Redesigning a minibinder against a Streptomyces NO VEIN C-terminal domain-containing protein

Target sequence: MPPVVARTRKASGAGSGTGGYRASTPDQDKTIAIGLAGKTVVGAWLRERFGVPEETSWKSSLRSHVLAGGPGDDRLGYDFRIHNGDQTYLYEVKASVGSSGEVTLGDSEVERAAHLGTDETYIIVYVSDVLDRERRRITPLPSPFGAPGLAGYELLSAKMRLRFTLPG

Starting binder, 69 residues: SRRRRRRRRRRYLEQIDDFVDLIRQFVKSNDGDDDPDYDASADDYRSGRDTPDSLERILDLIFEFMEAQ

The two are predicted to dock like this:
């Protein structure tokens, strides 16, 4: 005998359609929230190190939820920019709820890291255990496009599409 | 003054930690298991022009969830 009670609510509530009114998926929401946590933590960390307020240093889009001012720009390929003397530091935040030691660079981050000016340095900032106040750790990592290359990294995946102009 | 600057710094850092704790509670409430490798790459949604709106909705949901507790 099938249970009767679950059926009436399920049939109606199961309007199971994927209509255009659905919010983002739960995994997408978590990823954005974890990213915001990481950027917030790193912004504070950079402020401690350089004395530069987040209003100045934070360039990526999530800034509007913790700072006054305009929206950020996610096309820059980095989250924070710090001018320190003649040097410019570009920081990209990679936050994790764990500590597996894996990061993924997206297209804009790869493009930016590969096309630095003479006085620019690109730094990946890994934030492990980002949601755990007691275990959270910030680890600056070198850019794989910098002088050390992939030293210290194991390449887990690589996919590049490149455009070029044929001579003549 | 030095004492006033230390008090402001302490208050600021506490605000950061409190905010991250709200995010932690949101993440835990929606997930029965830990995913230690969530990689918060902005690239996962950079092609979407609705990213700022989606984030505002997430923040609203987090605050509404916390208010309901």
């Amino acid at each position: 005998m099938p249970p009767v009670v679950a059926r009436t609510r399920k049939a109606s509530g199961a309007g199971s359609g994927t209509g255009g009114y659905r919010a983002s998926t739960p995994d997408q929401d978590k990823t954005i929230a974890i990213g915001l946590a990481g950027k917030t933590v790193v912004g504070a960390w950079l402020r401690e190190r350089f004395g530069v307020p987040e209003e100045t240093s934070w360039k990526s889009s999530l800034r509007s939820h913790v700072l006054a001012g305009g929206p950020g720009d996610d096309r820059l390929g980095y989250d924070f920019r710090i001018h320190n003397g003649d040097q410019t530091y570009l920081y990209e935040v990679k936050a994790s709820v764990g500590s597996s030691g894996e990061v993924t660079l997206g297209d804009s981050e790869v493009e930016r890291a590969a096309h630095l000016g003479t006085d620019e340095t690109y730094i990946i900032v890994y934030v492990s255990d980002v949601l755990d106040r007691e275990r959270r750790r910030i680890t600056p990592l070198p850019s794989p496009f910098g002088a050390p290359g992939l030293a210290g990294y194991e390449l887990l995946s690589a996919k590049m599409r490149l455009r070029f102009t044929l001579p003549g | 003054s030095r004492r006033r600057r230390r008090r402001r710094r302490r208050r600021y850092l506490e605000q950061i930690d409190d905010f991250v704790d709200l995010i932690r509670q949101f993440v835990k409430s929606n997930d029965g298991d830990d995913d230690p490798d969530y990689d918060a790459s902005a690239d996962d949604y950079r092609s979407g022009r609705d990213t700022p709106d989606s984030l505002e909705r997430i923040l609203d949901l987090i605050f509404e969830f916390m208010e309901a507790q």

The site was a largely helical face of the target. The binder's first helix lay along the target's A33, L36, A37, T40 and A44, with charged partners at E48, R133 and R136 and a leucine, L131, on an adjoining loop. The binder's long loop passed the target's K30 and I34, and its second helix met the target's I32 and H65.

All structures and outcomes here came from computer prediction, with nothing measured in an assay. Each round changed the incumbent, the best binder so far, and was judged against it.

Round 1. V27A shortened a valine resting on the target's K30 and L131, and L55I reshaped a leucine touching the target's I32, L62 and H65. The modelled interaction got weaker, and the variant could not be placed reliably. Either change might have loosened nonpolar packing, and both were dropped.

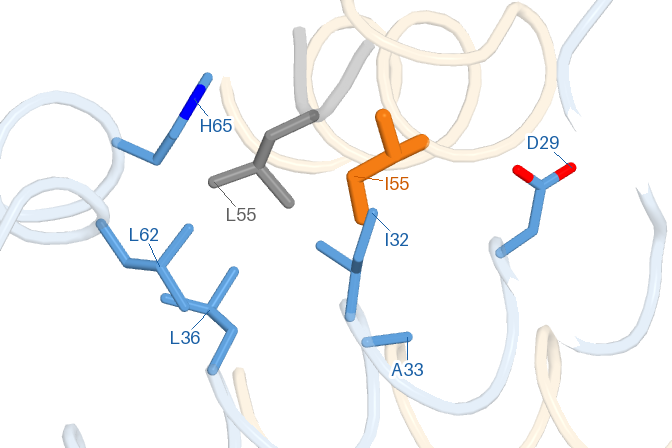
L55I near the target's I32, L62 and H65, with the variant laid onto the earlier pose; close-ups show the old side chain gray, the new one orange and target residues blue. The close-ups each come from a single predicted structure, whose polar contacts are dashed; the description keeps to bonds found in a majority of the models.

Round 2. A40N and R46M altered the binder's loop. A40 had touched the target's I34 and made a backbone hydrogen bond with its A95, while R46 grazed target S108. The modelled interaction held level, so neither was kept. The pose moved and both new residues made only glancing contact, but a hydrogen bond from binder D39 to target S100 may have offset the losses.

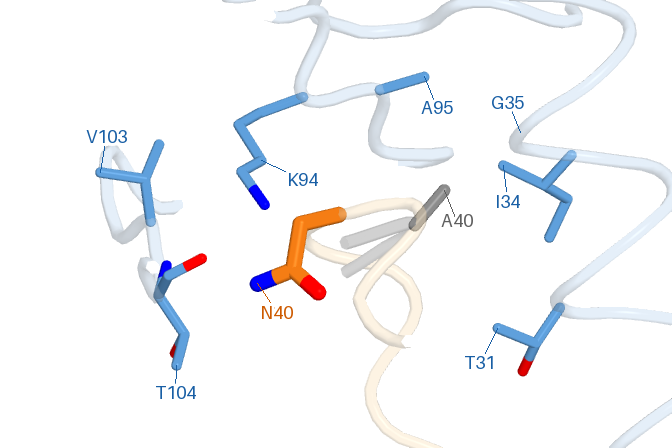
A40N beside the target's T31, I34 and A95.

Round 3. I23R put arginine in place of a first-helix isoleucine nestled against the target's A33, L36 and A37. The modelled interaction weakened, and the change was discarded. No dependable pose emerged, but a long, charged side chain probably suited this nonpolar patch poorly.

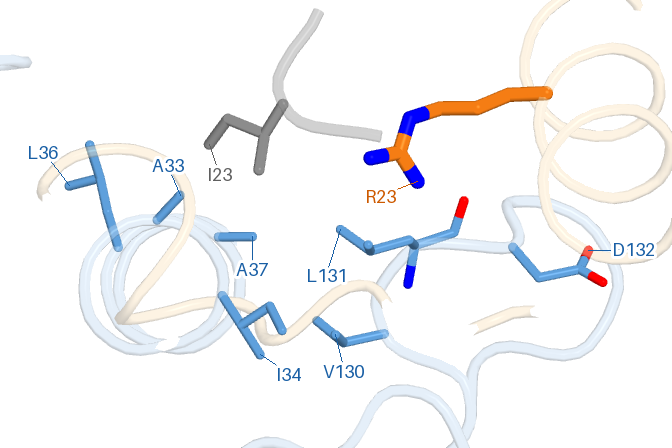
I23R near the target's A33, L36 and A37, with the variant laid onto the earlier pose.

Round 4. I23V trimmed the same isoleucine, while D17Y replaced an aspartate salt-bridged to the target's R133 and R136. The pair gave a weaker modelled interaction and was set aside. With the pose uncertain, lost charge pairing and reduced packing were both plausible causes.

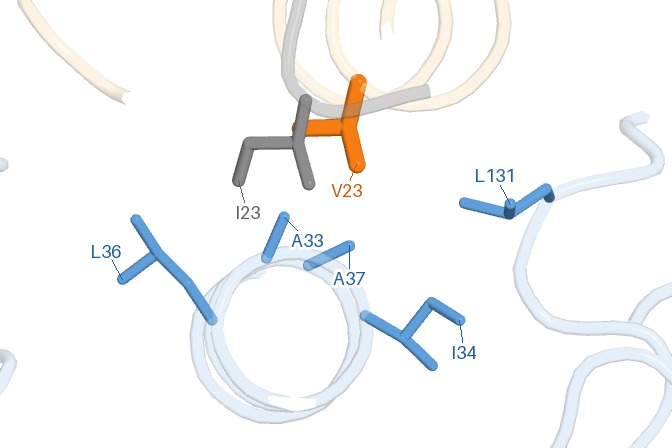
I23V among the target's A33, L36, A37 and L131.

Round 5. R46Y gave an aromatic ring to the loop position that had only brushed the target's S108. The modelled interaction was essentially unchanged, and the incumbent stayed. In a shifted pose, the tyrosine lay against target I32 and binder D60 paired with target R9. As in round 2, position 46 seemed tolerant.

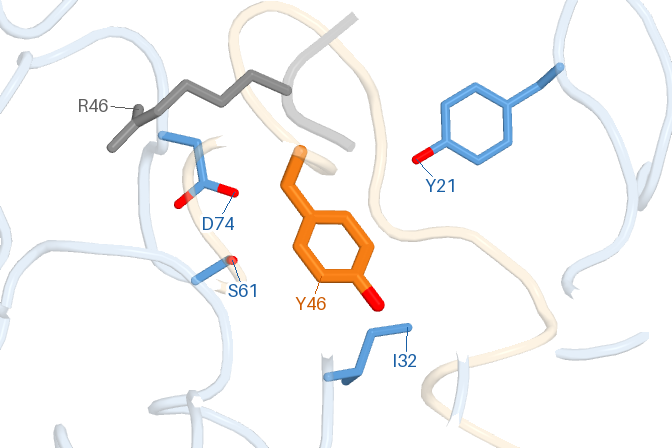
R46Y near the target's Y21, I32 and S61, with the old binder laid onto the new pose.

Round 6. P36A removed a loop proline whose backbone hydrogen-bonded to the target's G98. This made no real difference to the modelled interaction and was not adopted. The alanine had no lasting contact, and binder D18 and D21 lost their salt bridges to target R133, while binder D39 bonded to target S100. Those lost contacts were apparently dispensable or compensated.

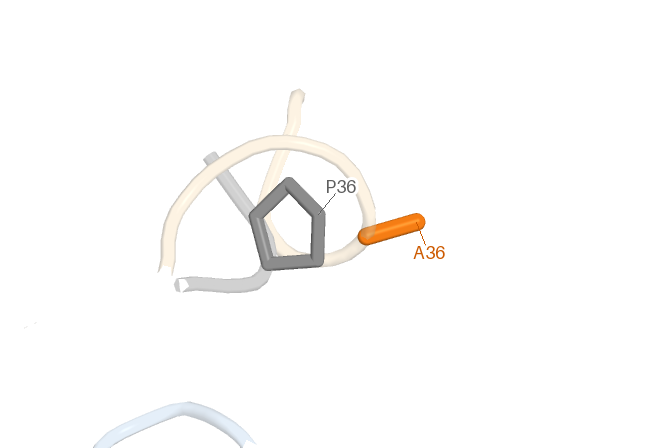
P36A, with the old binder laid onto the new pose and no target residue close enough to draw.

Round 7. D17E lengthened the acid paired with the target's R133 and R136, and Y38L replaced a loop tyrosine lying on the target's K30 and I34. The modelled interaction got stronger, and both changes entered the incumbent. E17 still touched R133 but salt-bridged only to R136. L38 kept the tyrosine's partners and added target D27, while binder V27 gained a backbone hydrogen bond to target K30. A better-seated loop or the acid's longer reach could have helped; neither change was tested alone.

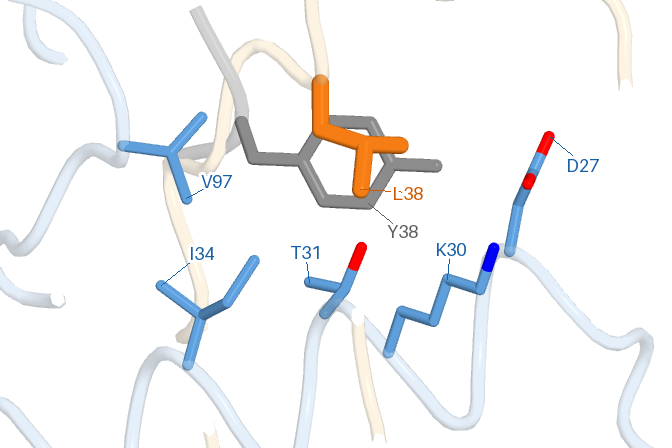
Y38L beside the target's D27, K30 and I34.

Round 8. F63D put an acid in place of a second-helix phenylalanine with no consistent target contact. The modelled interaction stayed about the same, so the phenylalanine remained. The pose shifted, but the aspartate also found no partner, suggesting that the position contributed little in this design.

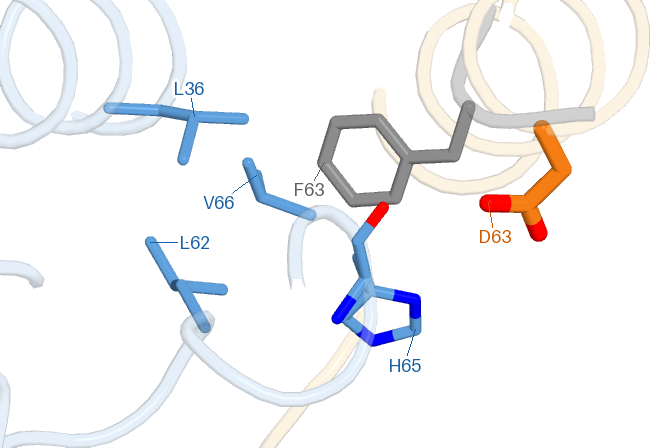
F63D near the target's L36, H65 and V66.

Round 9. L55Y enlarged a second-helix leucine that, in this incumbent, touched the target's I32. The modelled interaction was comparable, and the change was not retained. The binder moved and the tyrosine reached target S61 and L62 as well as I32. There seemed to be room for a ring, but no advantage in one.

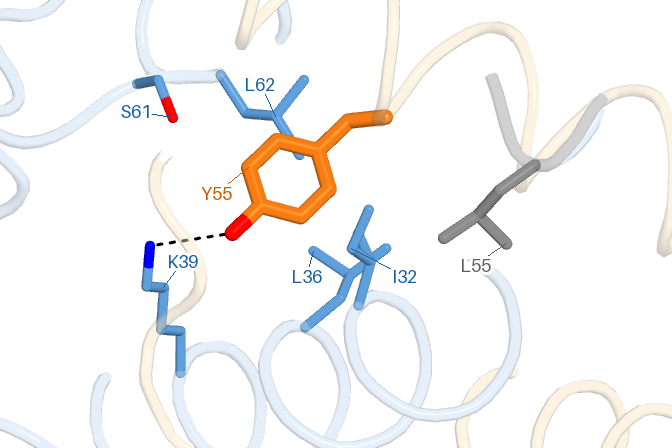
L55Y near the target's I32, S61 and L62, with the old binder laid onto the new pose.

Round 10. R9Y replaced an arginine salt-bridged to the target's E48, and L13P replaced a leucine that grazed the same glutamate. Together they weakened the modelled interaction and were rejected. In the altered pose, Y9 merely brushed target H65, P13 made no stable contact, and binder Y12 left target A44 and R47. Losing the charge pair may have hurt, as may proline, which disrupts a helix's backbone hydrogen bonds.

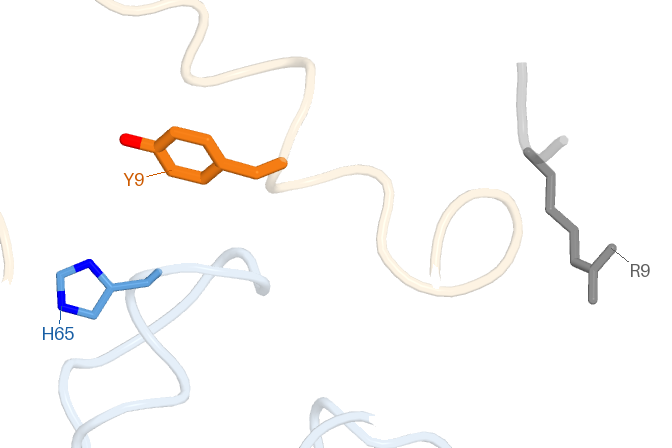
R9Y near the target's H65, with the old binder laid onto the new pose.

Round 11. D33W put tryptophan at a loop aspartate that paired with the target's K30 and sat near its like-charged D27. The modelled interaction got much weaker, and the aspartate stayed. The model could not settle on a pose. Any relief from repulsion was perhaps outweighed by the lost salt bridge or by the ring's bulk in the loop.

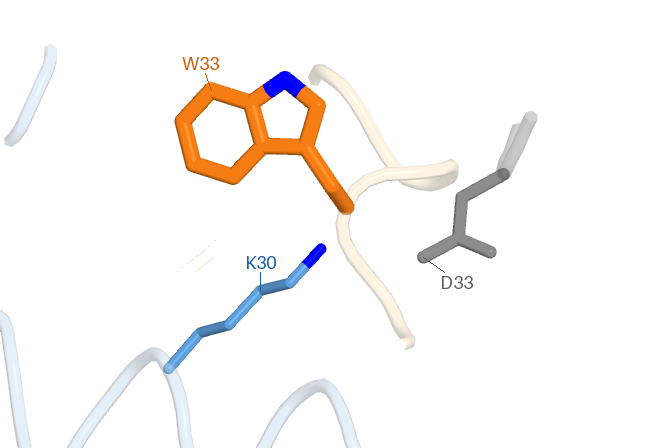
D33W near the target's K30, with the variant laid onto the earlier pose.

Round 12. I16F swapped a first-helix isoleucine, seated on the target's T40 and A44, for phenylalanine. A weaker modelled interaction ruled it out. No trustworthy pose resulted, though a rigid ring may have been too large where the two helices met.

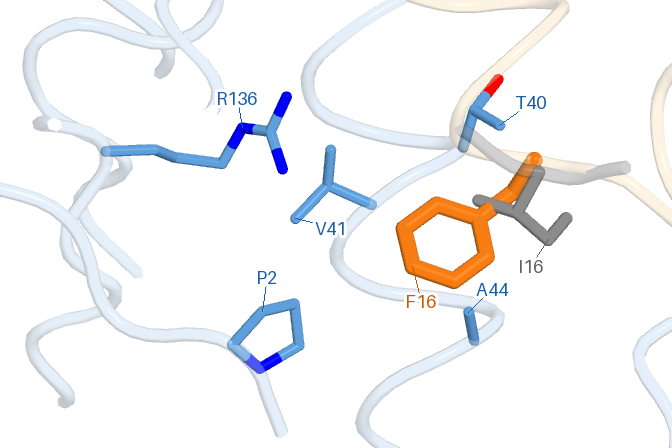
I16F beside the target's T40, V41 and A44.

Round 13. L59F placed phenylalanine on the second helix, where leucine only just reached the target's L36. The modelled interaction became much stronger, and this variant took over as incumbent. The ring settled against target L36 and H65. As the pose shifted, binder I62 also met target L36, binder L13 met target E48, and binder E14 paired with target R133, although binder F19 left L36 and binder V27 and L38 lost contacts with target K30. The ring probably filled space that leucine had left open, reseating both helices.

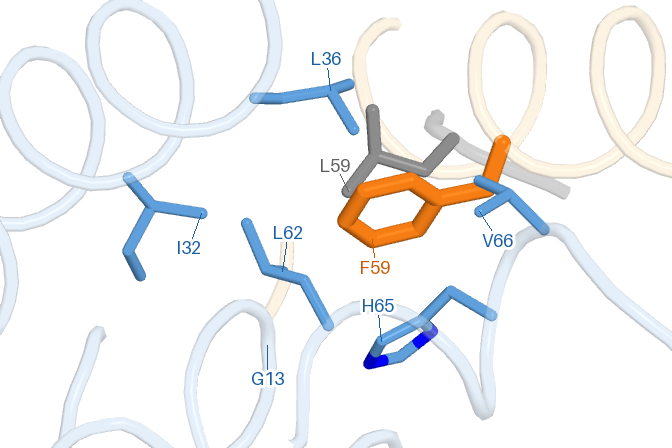
L59F among the target's L36, L62, H65 and V66.

Round 14. S47A in the loop and S54N in the second helix changed two serines, neither in regular contact with the target. The modelled interaction weakened, so both serines were kept. The replacements made no regular contact either, and binder L38 regained target K30. The contacts did not explain the decline.

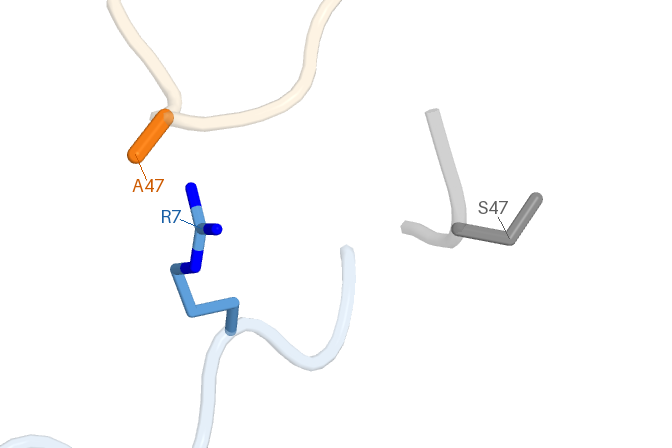
S47A near the target's R7, with the old binder laid onto the new pose.

Round 15. Y12H shrank a first-helix ring that lay on the target's A44 and R47 and hydrogen-bonded to its E54. The modelled interaction was weaker, leaving the incumbent in place. In a shifted pose, histidine preserved the hydrogen bond and the R47 contact but lost A44. Tyrosine's larger surface therefore seemed to matter alongside its hydrogen bond.

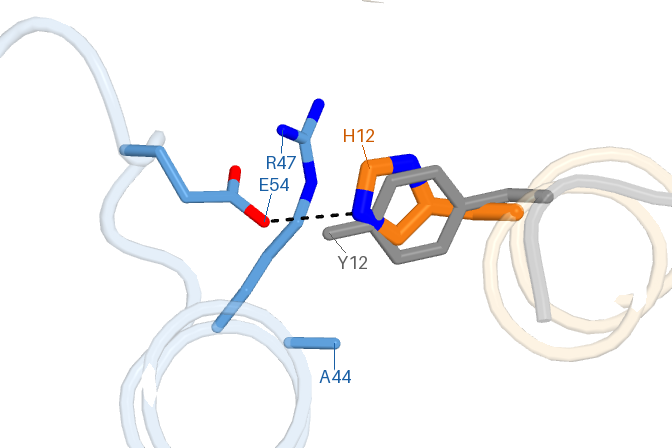
Y12H beside the target's A44, R47 and E54.

Round 16. Y12H was combined with S54N, again changing the tyrosine at the target's A44, R47 and E54 and a serine with no regular partner. The modelled interaction got far weaker, and neither was carried forward. H12 kept only its bond to target E54. N54 bonded to target S24 and touched target I32, but the pose moved and binder E14 and D31 lost salt bridges to target R133 and K30, respectively. Since this fared worse than Y12H alone, the asparagine probably added to the harm.

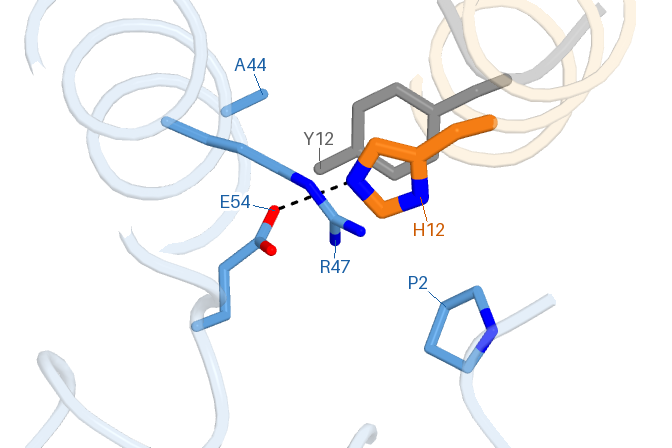
Y12H with the target's A44, R47 and E54.

Round 17. I62Y introduced tyrosine at a second-helix isoleucine pressed against the target's L36 and V66. The modelled interaction weakened sharply, and isoleucine was retained. Tyrosine kept V66 but traded L36 for target T40, and the displaced binder lost the salt bridge between its E14 and target R133. The larger, more polar side chain likely fitted this nonpolar spot badly.

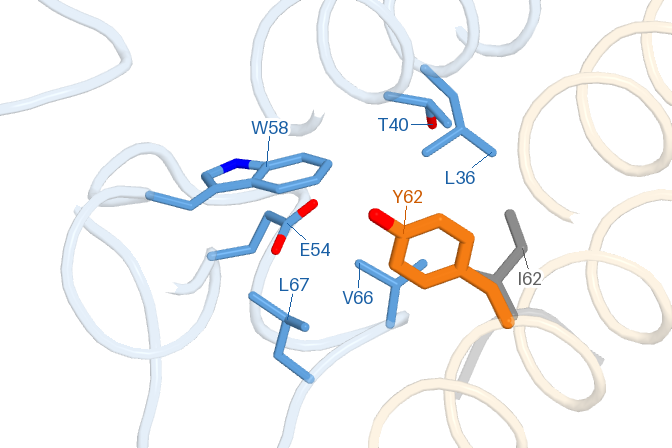
I62Y among the target's L36, T40 and V66.

Round 18. A42D added a charge to the loop and R57A removed one from the second helix, both at positions lacking persistent target contact. The modelled interaction hardly changed, and the incumbent stood. The pose moved, but neither new residue engaged the target, which may explain the indifference.

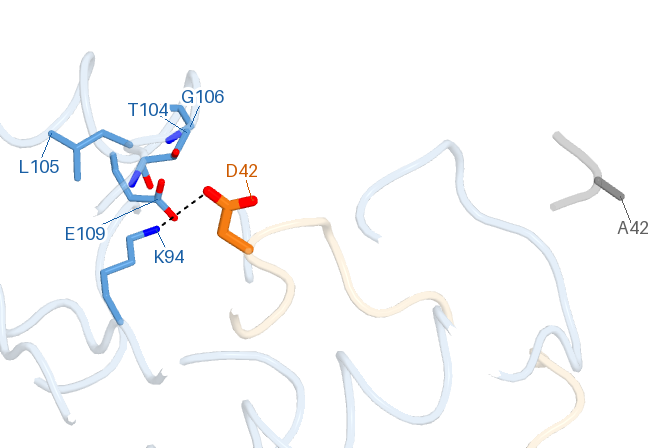
A42D near the target's K94, T104 and E109, with the old binder laid onto the new pose.

Round 19. G48N replaced a loop glycine with no steady partner, and D50P replaced an aspartate skimming the target's A23 and S24. The modelled interaction came out much weaker, and both were dropped. N48 stayed clear of the target, while P50 met target I32. The binder shifted, its F19 gaining nonpolar contacts while its L13, I23 and P52 lost target E48, L131 and D29, respectively. Both changes restrict backbone freedom, so either may have distorted the loop.

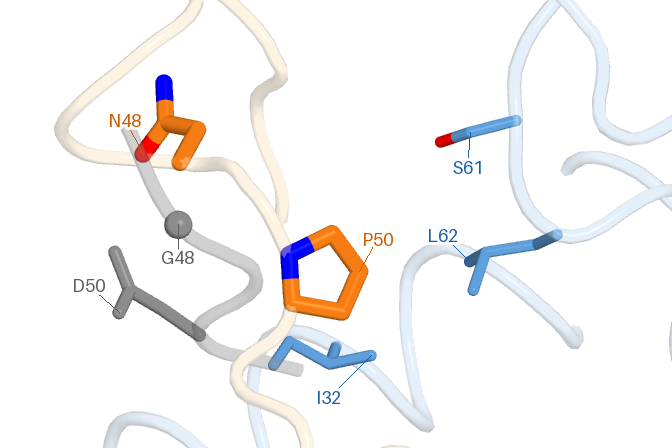
D50P and G48N near the target's I32, S61 and L62, with the old binder laid onto the new pose.

The best design was the round 13 variant, carrying D17E, Y38L and L59F. Its modelled interaction was far stronger than the starting binder's, and its interface was predicted with confidence.

Final binder: SRRRRRRRRRRYLEQIEDFVDLIRQFVKSNDGDDDPDLDASADDYRSGRDTPDSLERIFDLIFEFMEAQ

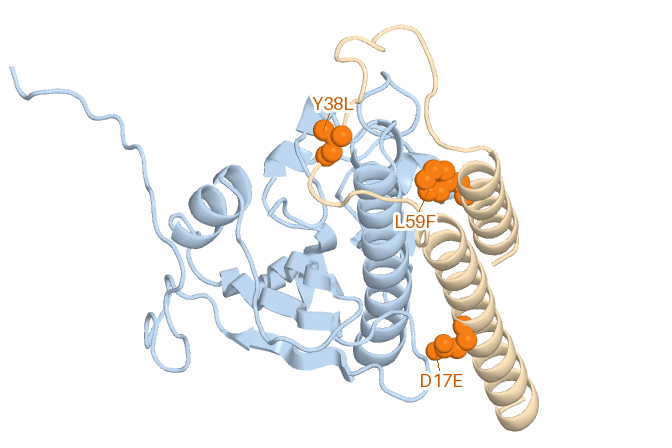
The final complex, with the target pale blue, the binder pale orange and side chains that differ from the start as orange spheres.

For this target, the predictions favor a closely fitted nonpolar center. The clearest gain came from phenylalanine at binder position 59, against the target's L36 and H65. Isoleucine suited binder position 16 over target T40 and A44, position 23 over target A33, L36, A37 and L131, and position 62 over target L36 and V66. Tyrosine at binder position 12 offered both packing and a hydrogen bond to target E54.

Around that center, the favored design matches charges: binder R9 with target E48, binder E14 and E17 with target R133 and R136, and binder D31 and D34 with target K30. E17 and L38 were supported only as a pair. The predictions argue against the rings tried at binder positions 16, 33 and 62, arginine at 23 and histidine at 12. They also counsel caution with proline in the first helix and with changes around binder positions 47 to 54, where residues with little target contact still appeared to matter.